# Editing a minibinder against an archaeal pentapeptide repeat protein

The target was a pentapeptide repeat-containing protein from a Euryarchaeota archaeon, possibly one domain of a longer chain.

Target sequence: MNETVAGLYIMLGENATLVQQLQSELVIQENLAIHWRDAAENNSANGWSNYLAGTDLSGADLTGALLVGASLYGTVLTHAYLGGVNLSDTDMRYADLRDAYLGYADLTGADTYQIRLDRVTWDNTICPDGTNSNDNGNTCVNNL

Starting binder, 65 residues: SMSLYEVFRIILEAIENGPSEEQEKILSDPEELKKILEEYAKNPTPEEQAFIDTIVKIVQALLKK

Modelled complex:
Amino acid sequence: MNETVAGLYIMLGENATLVQQLQSELVIQENLAIHWRDAAENNSANGWSNYLAGTDLSGADLTGALLVGASLYGTVLTHAYLGGVNLSDTDMRYADLRDAYLGYADLTGADTYQIRLDRVTWDNTICPDGTNSNDNGNTCVNNL
Amino acid sequence: SMSLYEVFRIILEAIENGPSEEQEKILSDPEELKKILEEYAKNPTPEEQAFIDTIVKIVQALLKK
Repeated sequence: MNETVAGLYIMLGENATLVQQLQSELVIQENLAIHWRDAAENNSANGWSNYLAGTDLSGADLTGALLVGASLYGTVLTHAYLGGVNLSDTDMRYADLRDAYLGYADLTGADTYQIRLDRVTWDNTICPDGTNSNDNGNTCVNNL
Repeated sequence: SMSLYEVFRIILEAIENGPSEEQEKILSDPEELKKILEEYAKNPTPEEQAFIDTIVKIVQALLKK
């Protein structure tokens, strides 16, 4: 076990004896990394890979988050605060953003197939086609 | 050494598999988690700091479920 993994477990509040036990369990973690690598090979070029796909982030405060290139495939973001978020080049197919706040967010190049956008609050949002929501009648719905 | 992405993956797996009481105490405290990640990164650049802040926000959101 290298110092980096030991440091992680110490930072999570676990003692050195538990760190030694968890060193052998990191073989299990490597196998899970293989699973995520298979998902990434399906075209995650940058960023977060598939870590967030299908997750329930409803109501989450992700203001200013850096999510460039993430897969948000099927992710639930209803009522989320996404102000100033960088969502450029994300996979947002089947994502649910109903009632979300997207002021100042950047959606440039996002894949929006079957995205749900009912009652989204738009304000200076960069739409997937690169235009500004304020120039599009205060919405991105026709500029996906 | 492990990248911040690999650290985040381990955290996500712990949440998915049911974190221990000790893990949950750390993960549910955004300031403590932030300190741990900042110490792990040592002297993070502004971009690395934004990534750390994003991790903390995502973890908080996942644990509220």

The site centred on target loops carrying W48, Y51, L52 and neighbouring leucines, with helices alongside. Binder helices 1 and 4 lay against these loops. All structures and effects on binding came from prediction, and none was measured. Each step edited the best design so far and was compared with it.

## Step 1: Y5->F and Q23->L

Y5->F with Q23->L was predicted to strengthen binding, and both were kept. In helix 1, Y5 had rested on target G47; in a shifted pose, F5 also reached W48. Q23 in helix 2 had no stable contact, whereas L23 grazed target L22. Both edits removed polar groups, which may have suited these nonpolar partners.

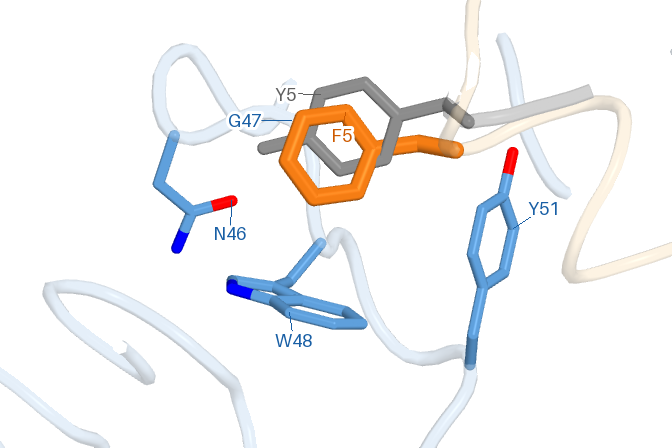
Y5->F near target G47, W48 and Y51, with the old side chain gray, the new one orange and target residues blue. Here and below, any dashes link polar atoms that lie close in one sampled model; the text goes by what most predictions agree on, which may be fewer bonds.

## Step 2: F8->L and I10->V

Predicted affinity was lower with F8->L and I10->V, both in helix 1. L8 retained target W48 and Y51 but lost L52, and V10 lost the contact with target L26. The binder moved, bringing its Y40 against target V19, but the smaller side chains probably left hydrophobic surface uncovered.

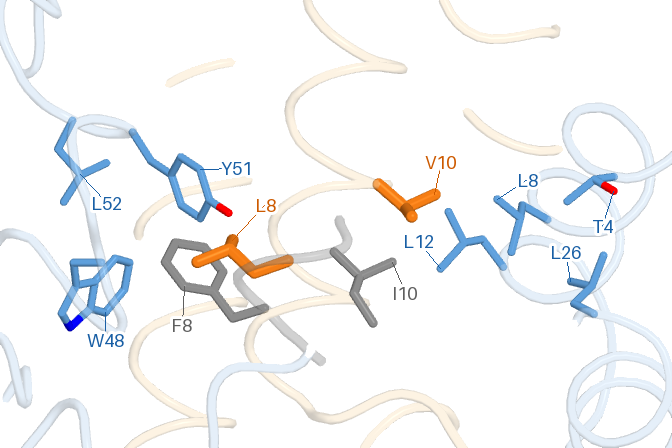
F8->L and I10->V with target L26, W48, Y51 and L52.

## Step 3: I10->L, E32->K and I36->V

I10->L, E32->K and I36->V left predicted binding about unchanged and were not adopted. As the pose shifted, position 10 lost target L26 and position 36, in helix 3, lost target L12. Position 32 had no lasting contact with either charge. The lost packing apparently mattered little here.

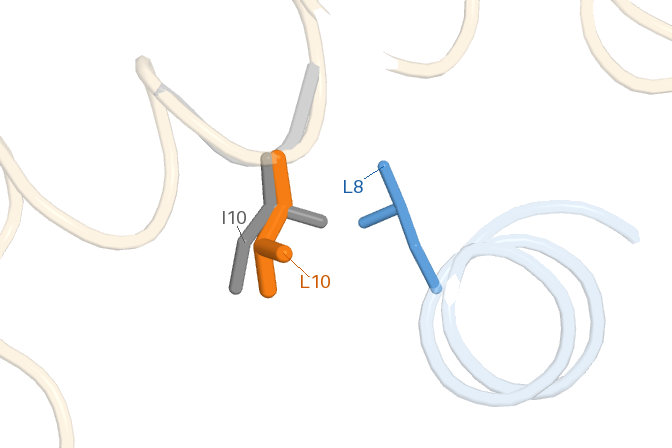
I10->L near target L8, with the old binder laid onto the new pose.

## Step 4: L23->Q and E32->K

L23->Q with E32->K came out roughly level in the prediction, so neither was kept. Q23 traded a faint contact with target L22 for packing and a backbone hydrogen bond at target I10, while K32 found no partner. The repositioned binder also touched target G7 and M11, without net benefit.

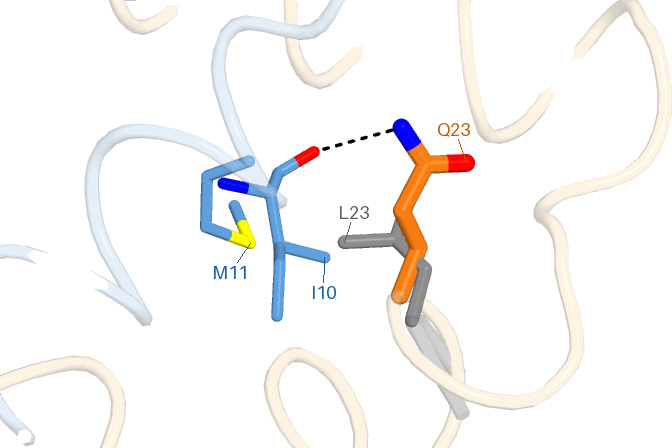
L23->Q beside target I10 and M11, with the old binder overlaid on the new pose.

## Step 5: R9->M and L23->F

The design with R9->M and L23->F was expected to be a much weaker binder. R9 in helix 1 had lain against target Y51, and L23 had brushed target L22. The variant could not be placed reliably, leaving it unclear whether the lost charge or the bulkier ring was responsible.

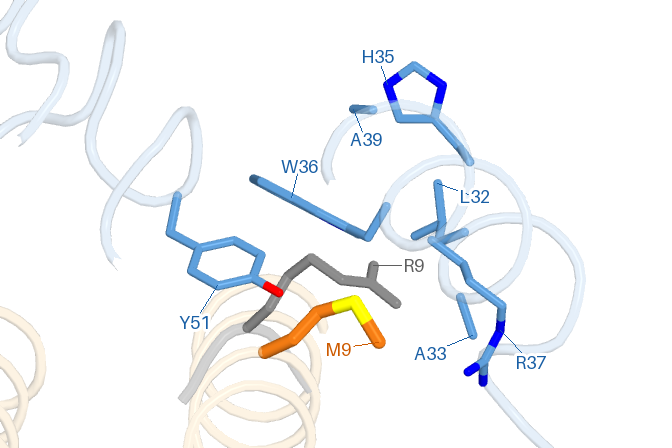
R9->M with target H35, W36 and Y51.

## Step 6: F5->V and I36->V

F5->V and I36->V were predicted to weaken binding, and the resulting pose was uncertain. F5 had covered target G47 and W48, and I36 had met target L12. Since I36->V was tolerated in step 3, suspicion fell on the short valine replacing the ring at position 5.

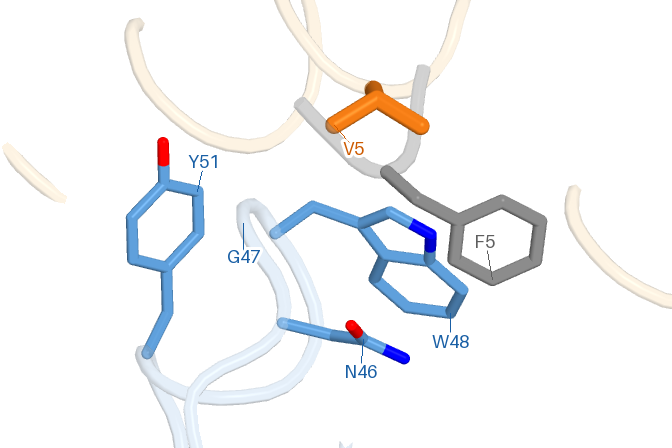
F5->V near target N46, G47, W48 and Y51.

## Step 7: F5->Y, E6->K and R9->N

The helix 1 edits F5->Y, E6->K and R9->N came out behind in the prediction. The original residues had contacted target G47 and W48, W36, and Y51, respectively. Restoring a hydroxyl, reversing a charge and shortening a side chain altered much of this face, and no dependable pose emerged to separate their effects.

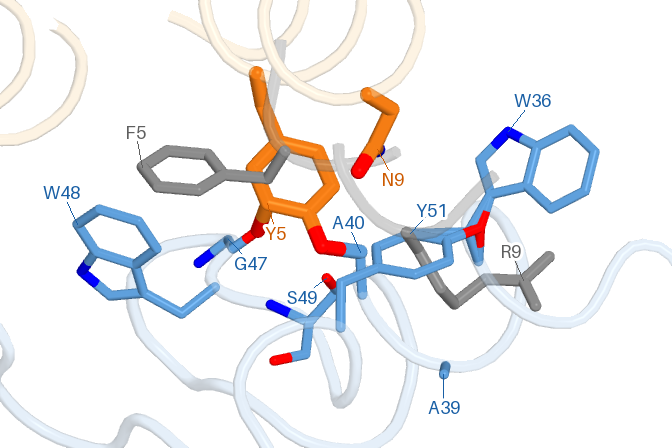
F5->Y and R9->N with target W36, G47, W48 and Y51.

## Step 8: I26->V and I58->A

With I26->V and I58->A, predicted affinity was far lower and the binder's placement doubtful. I26 in helix 2 had touched target L18, while I58 in helix 4 had sat against W48 and L52. Alanine plausibly left a gap in that hydrophobic patch, although the valine may also have contributed.

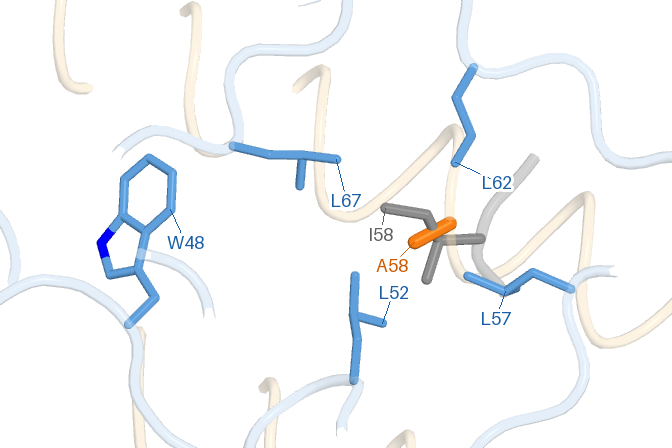
I58->A among target W48, L52, L57, L62 and L67.

## Step 9: F8->R and E22->V

F8->R with E22->V was predicted to weaken binding severely, and gave no trustworthy pose. F8 had nestled among target W48, Y51 and L52, whereas E22 in helix 2 had no regular partner. Forcing a charge into that nonpolar cluster was the likelier cause.

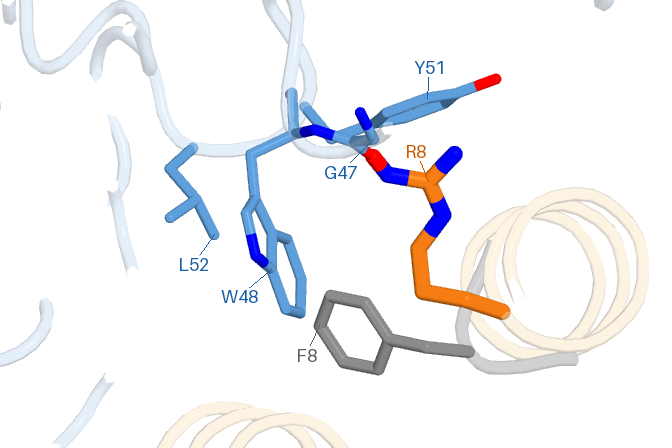
F8->R facing target W48, Y51 and L52.

## Step 10: E6->D, R9->E and F51->I

E6->D, R9->E and F51->I came out far ahead in the prediction, and all were carried forward. Like R9, E9 lay against target Y51, but it added a hydrogen bond, a natural pairing for a carboxylate and a tyrosine. Position 6 went from target W36 to a light touch on Y51. In helix 4, I51 kept target W48 but gave up L66.

The pose shifted, and binder K65 lost its hydrogen bond to the backbone of target S58. The new bond to Y51 offered a plausible explanation for the gain, but no edit was tested alone.

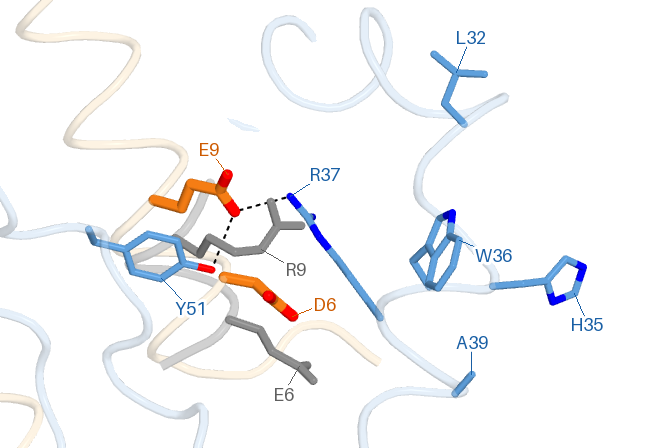
R9->E and E6->D with target H35, W36 and Y51.

## Step 11: F5->P and E9->Q

Predicted affinity fell sharply with F5->P and E9->Q. P5 still met target G47 and W48 and added Y51, while Q9 stayed against Y51 without the hydrogen bond. In the altered pose, binder D6 bonded to Y51 instead and new contacts formed with target L66 and D56, but binder I58 left W48. Proline may also have disturbed helix 1.

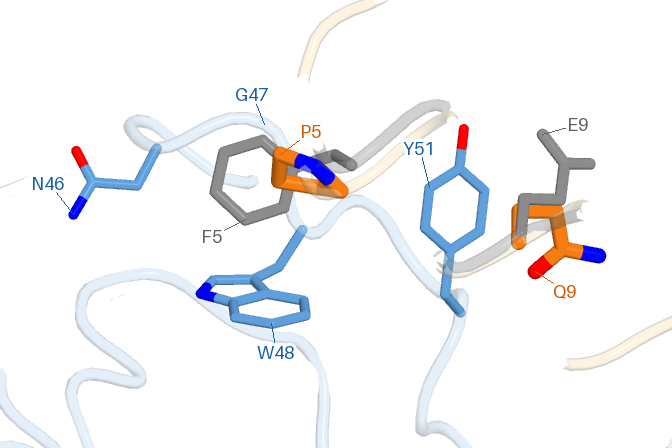
F5->P and E9->Q near target G47, W48 and Y51, with the old binder laid onto the new pose.

## Step 12: F5->L, I10->L and L23->Q

F5->L, I10->L and L23->Q were expected to make a far weaker binder. The pose moved, though L5 kept target G47 and W48. L10 held target L22 but lost L26, and position 23 loosened its contact with target Q21. The latter two edits had been tolerated in an earlier background, hinting that leucine replaced the flat ring of F5 poorly.

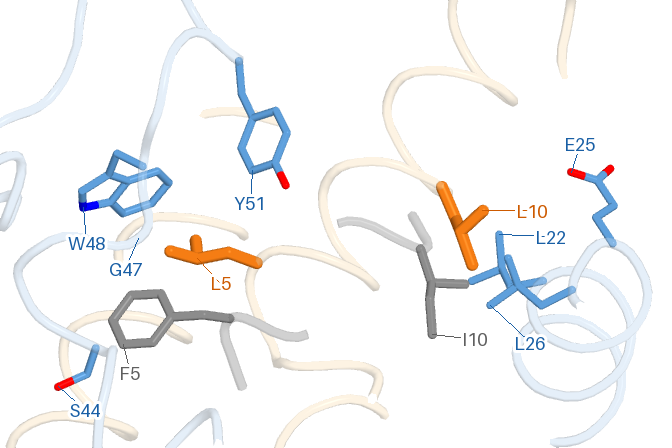
F5->L and I10->L with target L22, L26, G47 and W48.

## Step 13: S20->A and E39->D

S20->A and E39->D made no clear difference to predicted binding and were dropped. Loop position 20 had no persistent contact before or after, and D39 in helix 3 lost only a marginal one with target N15. A shift restored the bond from binder K65 to the target S58 backbone. Both edited positions seemed peripheral at this stage.

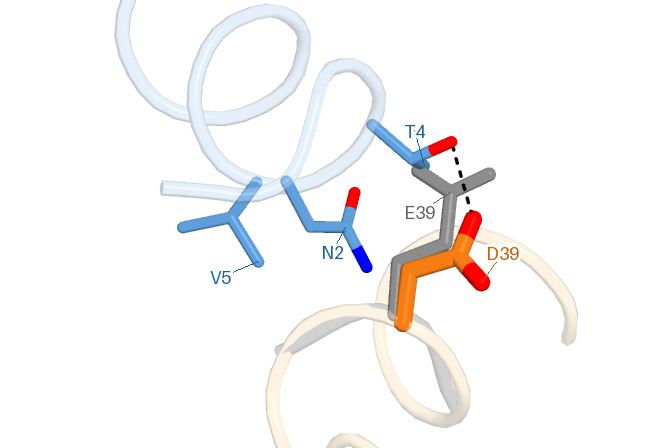
E39->D near target N2, T4 and V5, with the old binder overlaid on the new pose.

## Step 14: D6->Y and T54->W

D6->Y with T54->W fell far behind in the prediction, with no reliable placement. D6 had only skimmed target Y51, but T54 in helix 4 had fitted among W48, A65 and L67 and hydrogen-bonded to the L66 backbone. Tryptophan was probably too large there, though the tyrosine could have shared the blame.

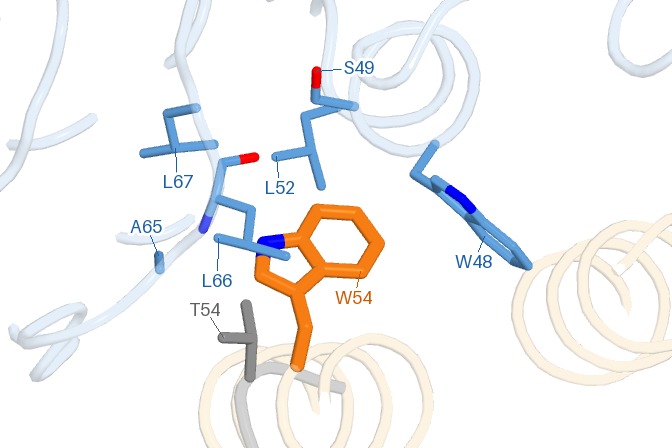
T54->W among target W48, A65, L66 and L67.

## Step 15: E32->K and K35->R

E32->K and K35->R in helix 3 were predicted to strengthen binding, and both were retained. E32 had now been close to target E14, so lysine presumably relieved a repulsion. K32 grazed target L18 and Q21, and R35 brushed L18, where K35 had no stable partner. The binder resettled, with its M2 on target A39 and A40 and its F5 reaching N46. E32->K had brought no gain in steps 3 and 4, so the benefit may have depended on the newer pose or on R35.

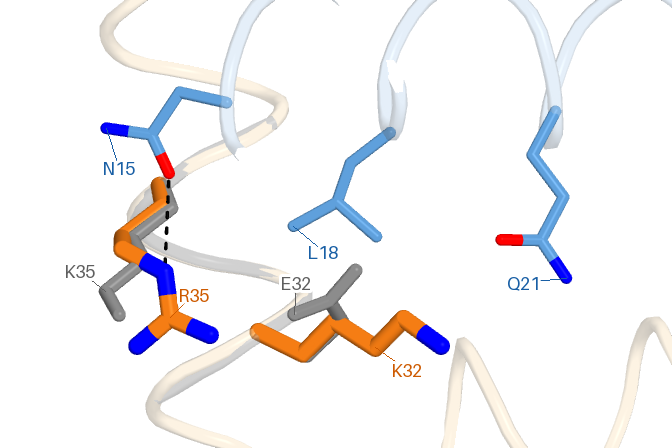
E32->K and K35->R near target N15, L18 and Q21, with the old binder laid onto the new pose.

## Step 16: F5->L, D6->E and E9->K

Predicted affinity was much lower after F5->L, D6->E and E9->K. L5 kept target G47 and W48 but exchanged N46 for Y51, and E6 retained only Y51 among the light contacts of D6. K9 lay on Y51 without hydrogen bonding. The shift also cost binder M2 its alanine partners and binder I36 its contact with target V19. Losing both the ring and the bond may have loosened helix 1.

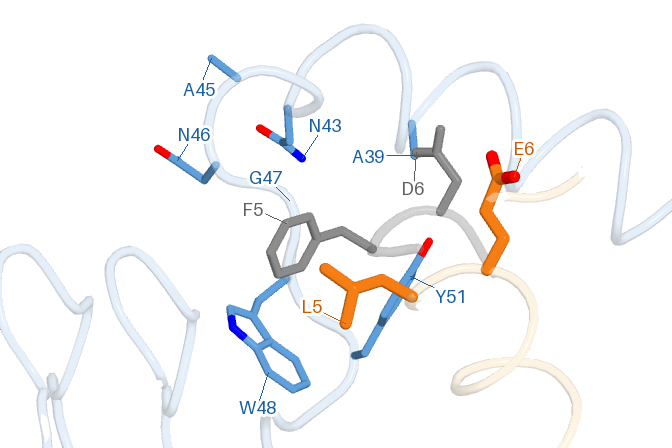
F5->L and D6->E with target N46, G47, W48 and Y51.

## Step 17: S20->A and A50->K

S20->A with A50->K was expected to give a weaker binder. Unlike in step 13, S20 now hydrogen-bonded to target E25 and, through its backbone, to Q29; A20 merely rested on Q21. K50 in helix 4 kept the contact with target L66, but placed a charge beside it. The pose changed, and binder M2 left target W36, A39 and A40. Either edit could have caused the decline.

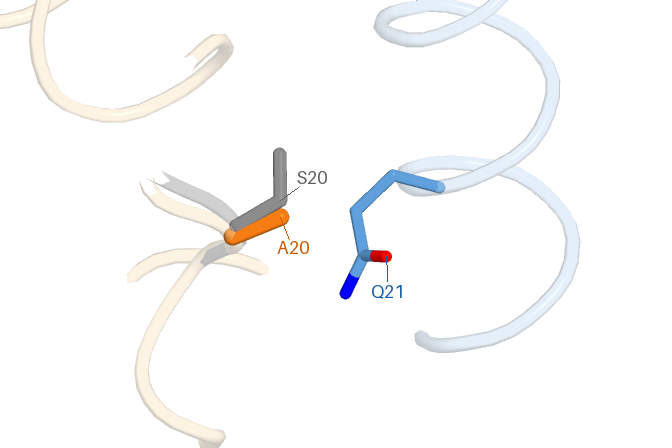
S20->A beside target Q21, with the old binder overlaid on the new pose.

## Step 18: S1->T, F8->Y and I26->K

S1->T, F8->Y and I26->K were predicted to weaken binding greatly. T1 lost faint contacts with target A40 and N43, K26 remained on target Q21, and Y8 kept W48 and Y51 but lost L52. As the binder moved, contacts with target A40, N46 and V19 also disappeared. The added hydroxyl may have fitted the hydrophobic cluster poorly, though the edits were not separated.

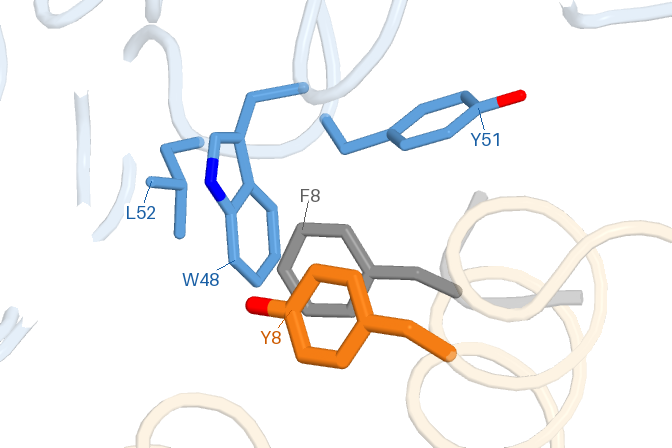
F8->Y facing target W48, Y51 and L52.

## The best design

The design from step 15 was best overall, carrying Y5->F, E6->D, R9->E, Q23->L, E32->K, K35->R and F51->I. It had a confidently modelled interface and was expected to be a far stronger binder than the starting design.

Final sequence: SMSLFDVFEIILEAIENGPSEELEKILSDPEKLKRILEEYAKNPTPEEQAIIDTIVKIVQALLKK

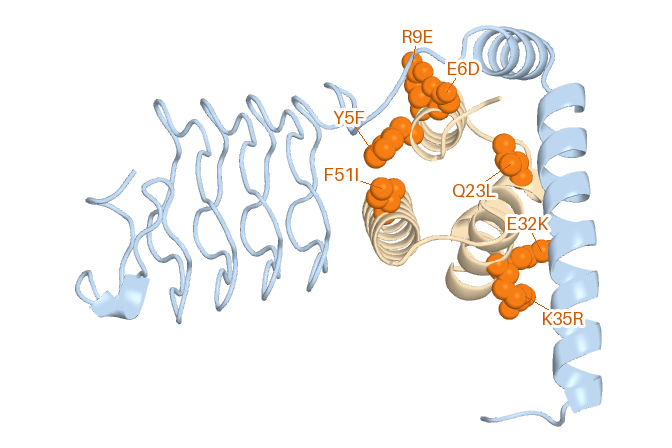
The final complex, with the target pale blue, the binder pale orange and side chains differing from the start as orange spheres.

## What this target wants from a binder

The predictions favored hydrophobic coverage of target W48, Y51 and L52, supplied by binder F5, F8, L12, I51, I55 and I58. Phenylalanine was preferred at positions 5 and 8, a small hydrogen-bonding threonine at 54 beside the target L66 backbone, and glutamate at 9 to bond with Y51.

On the target's helices, the favored design used nonpolar residues at binder positions 2, 10, 23 and 36, serine at 20 for hydrogen bonding, and positive residues at 32 and 35.

The predictions argued against shrinking or adding polarity to positions 5 and 8, trimming I58, enlarging T54, losing the E9 bond, or leaving an acid near target E14. Because edits always came in groups, these preferences remained inferences.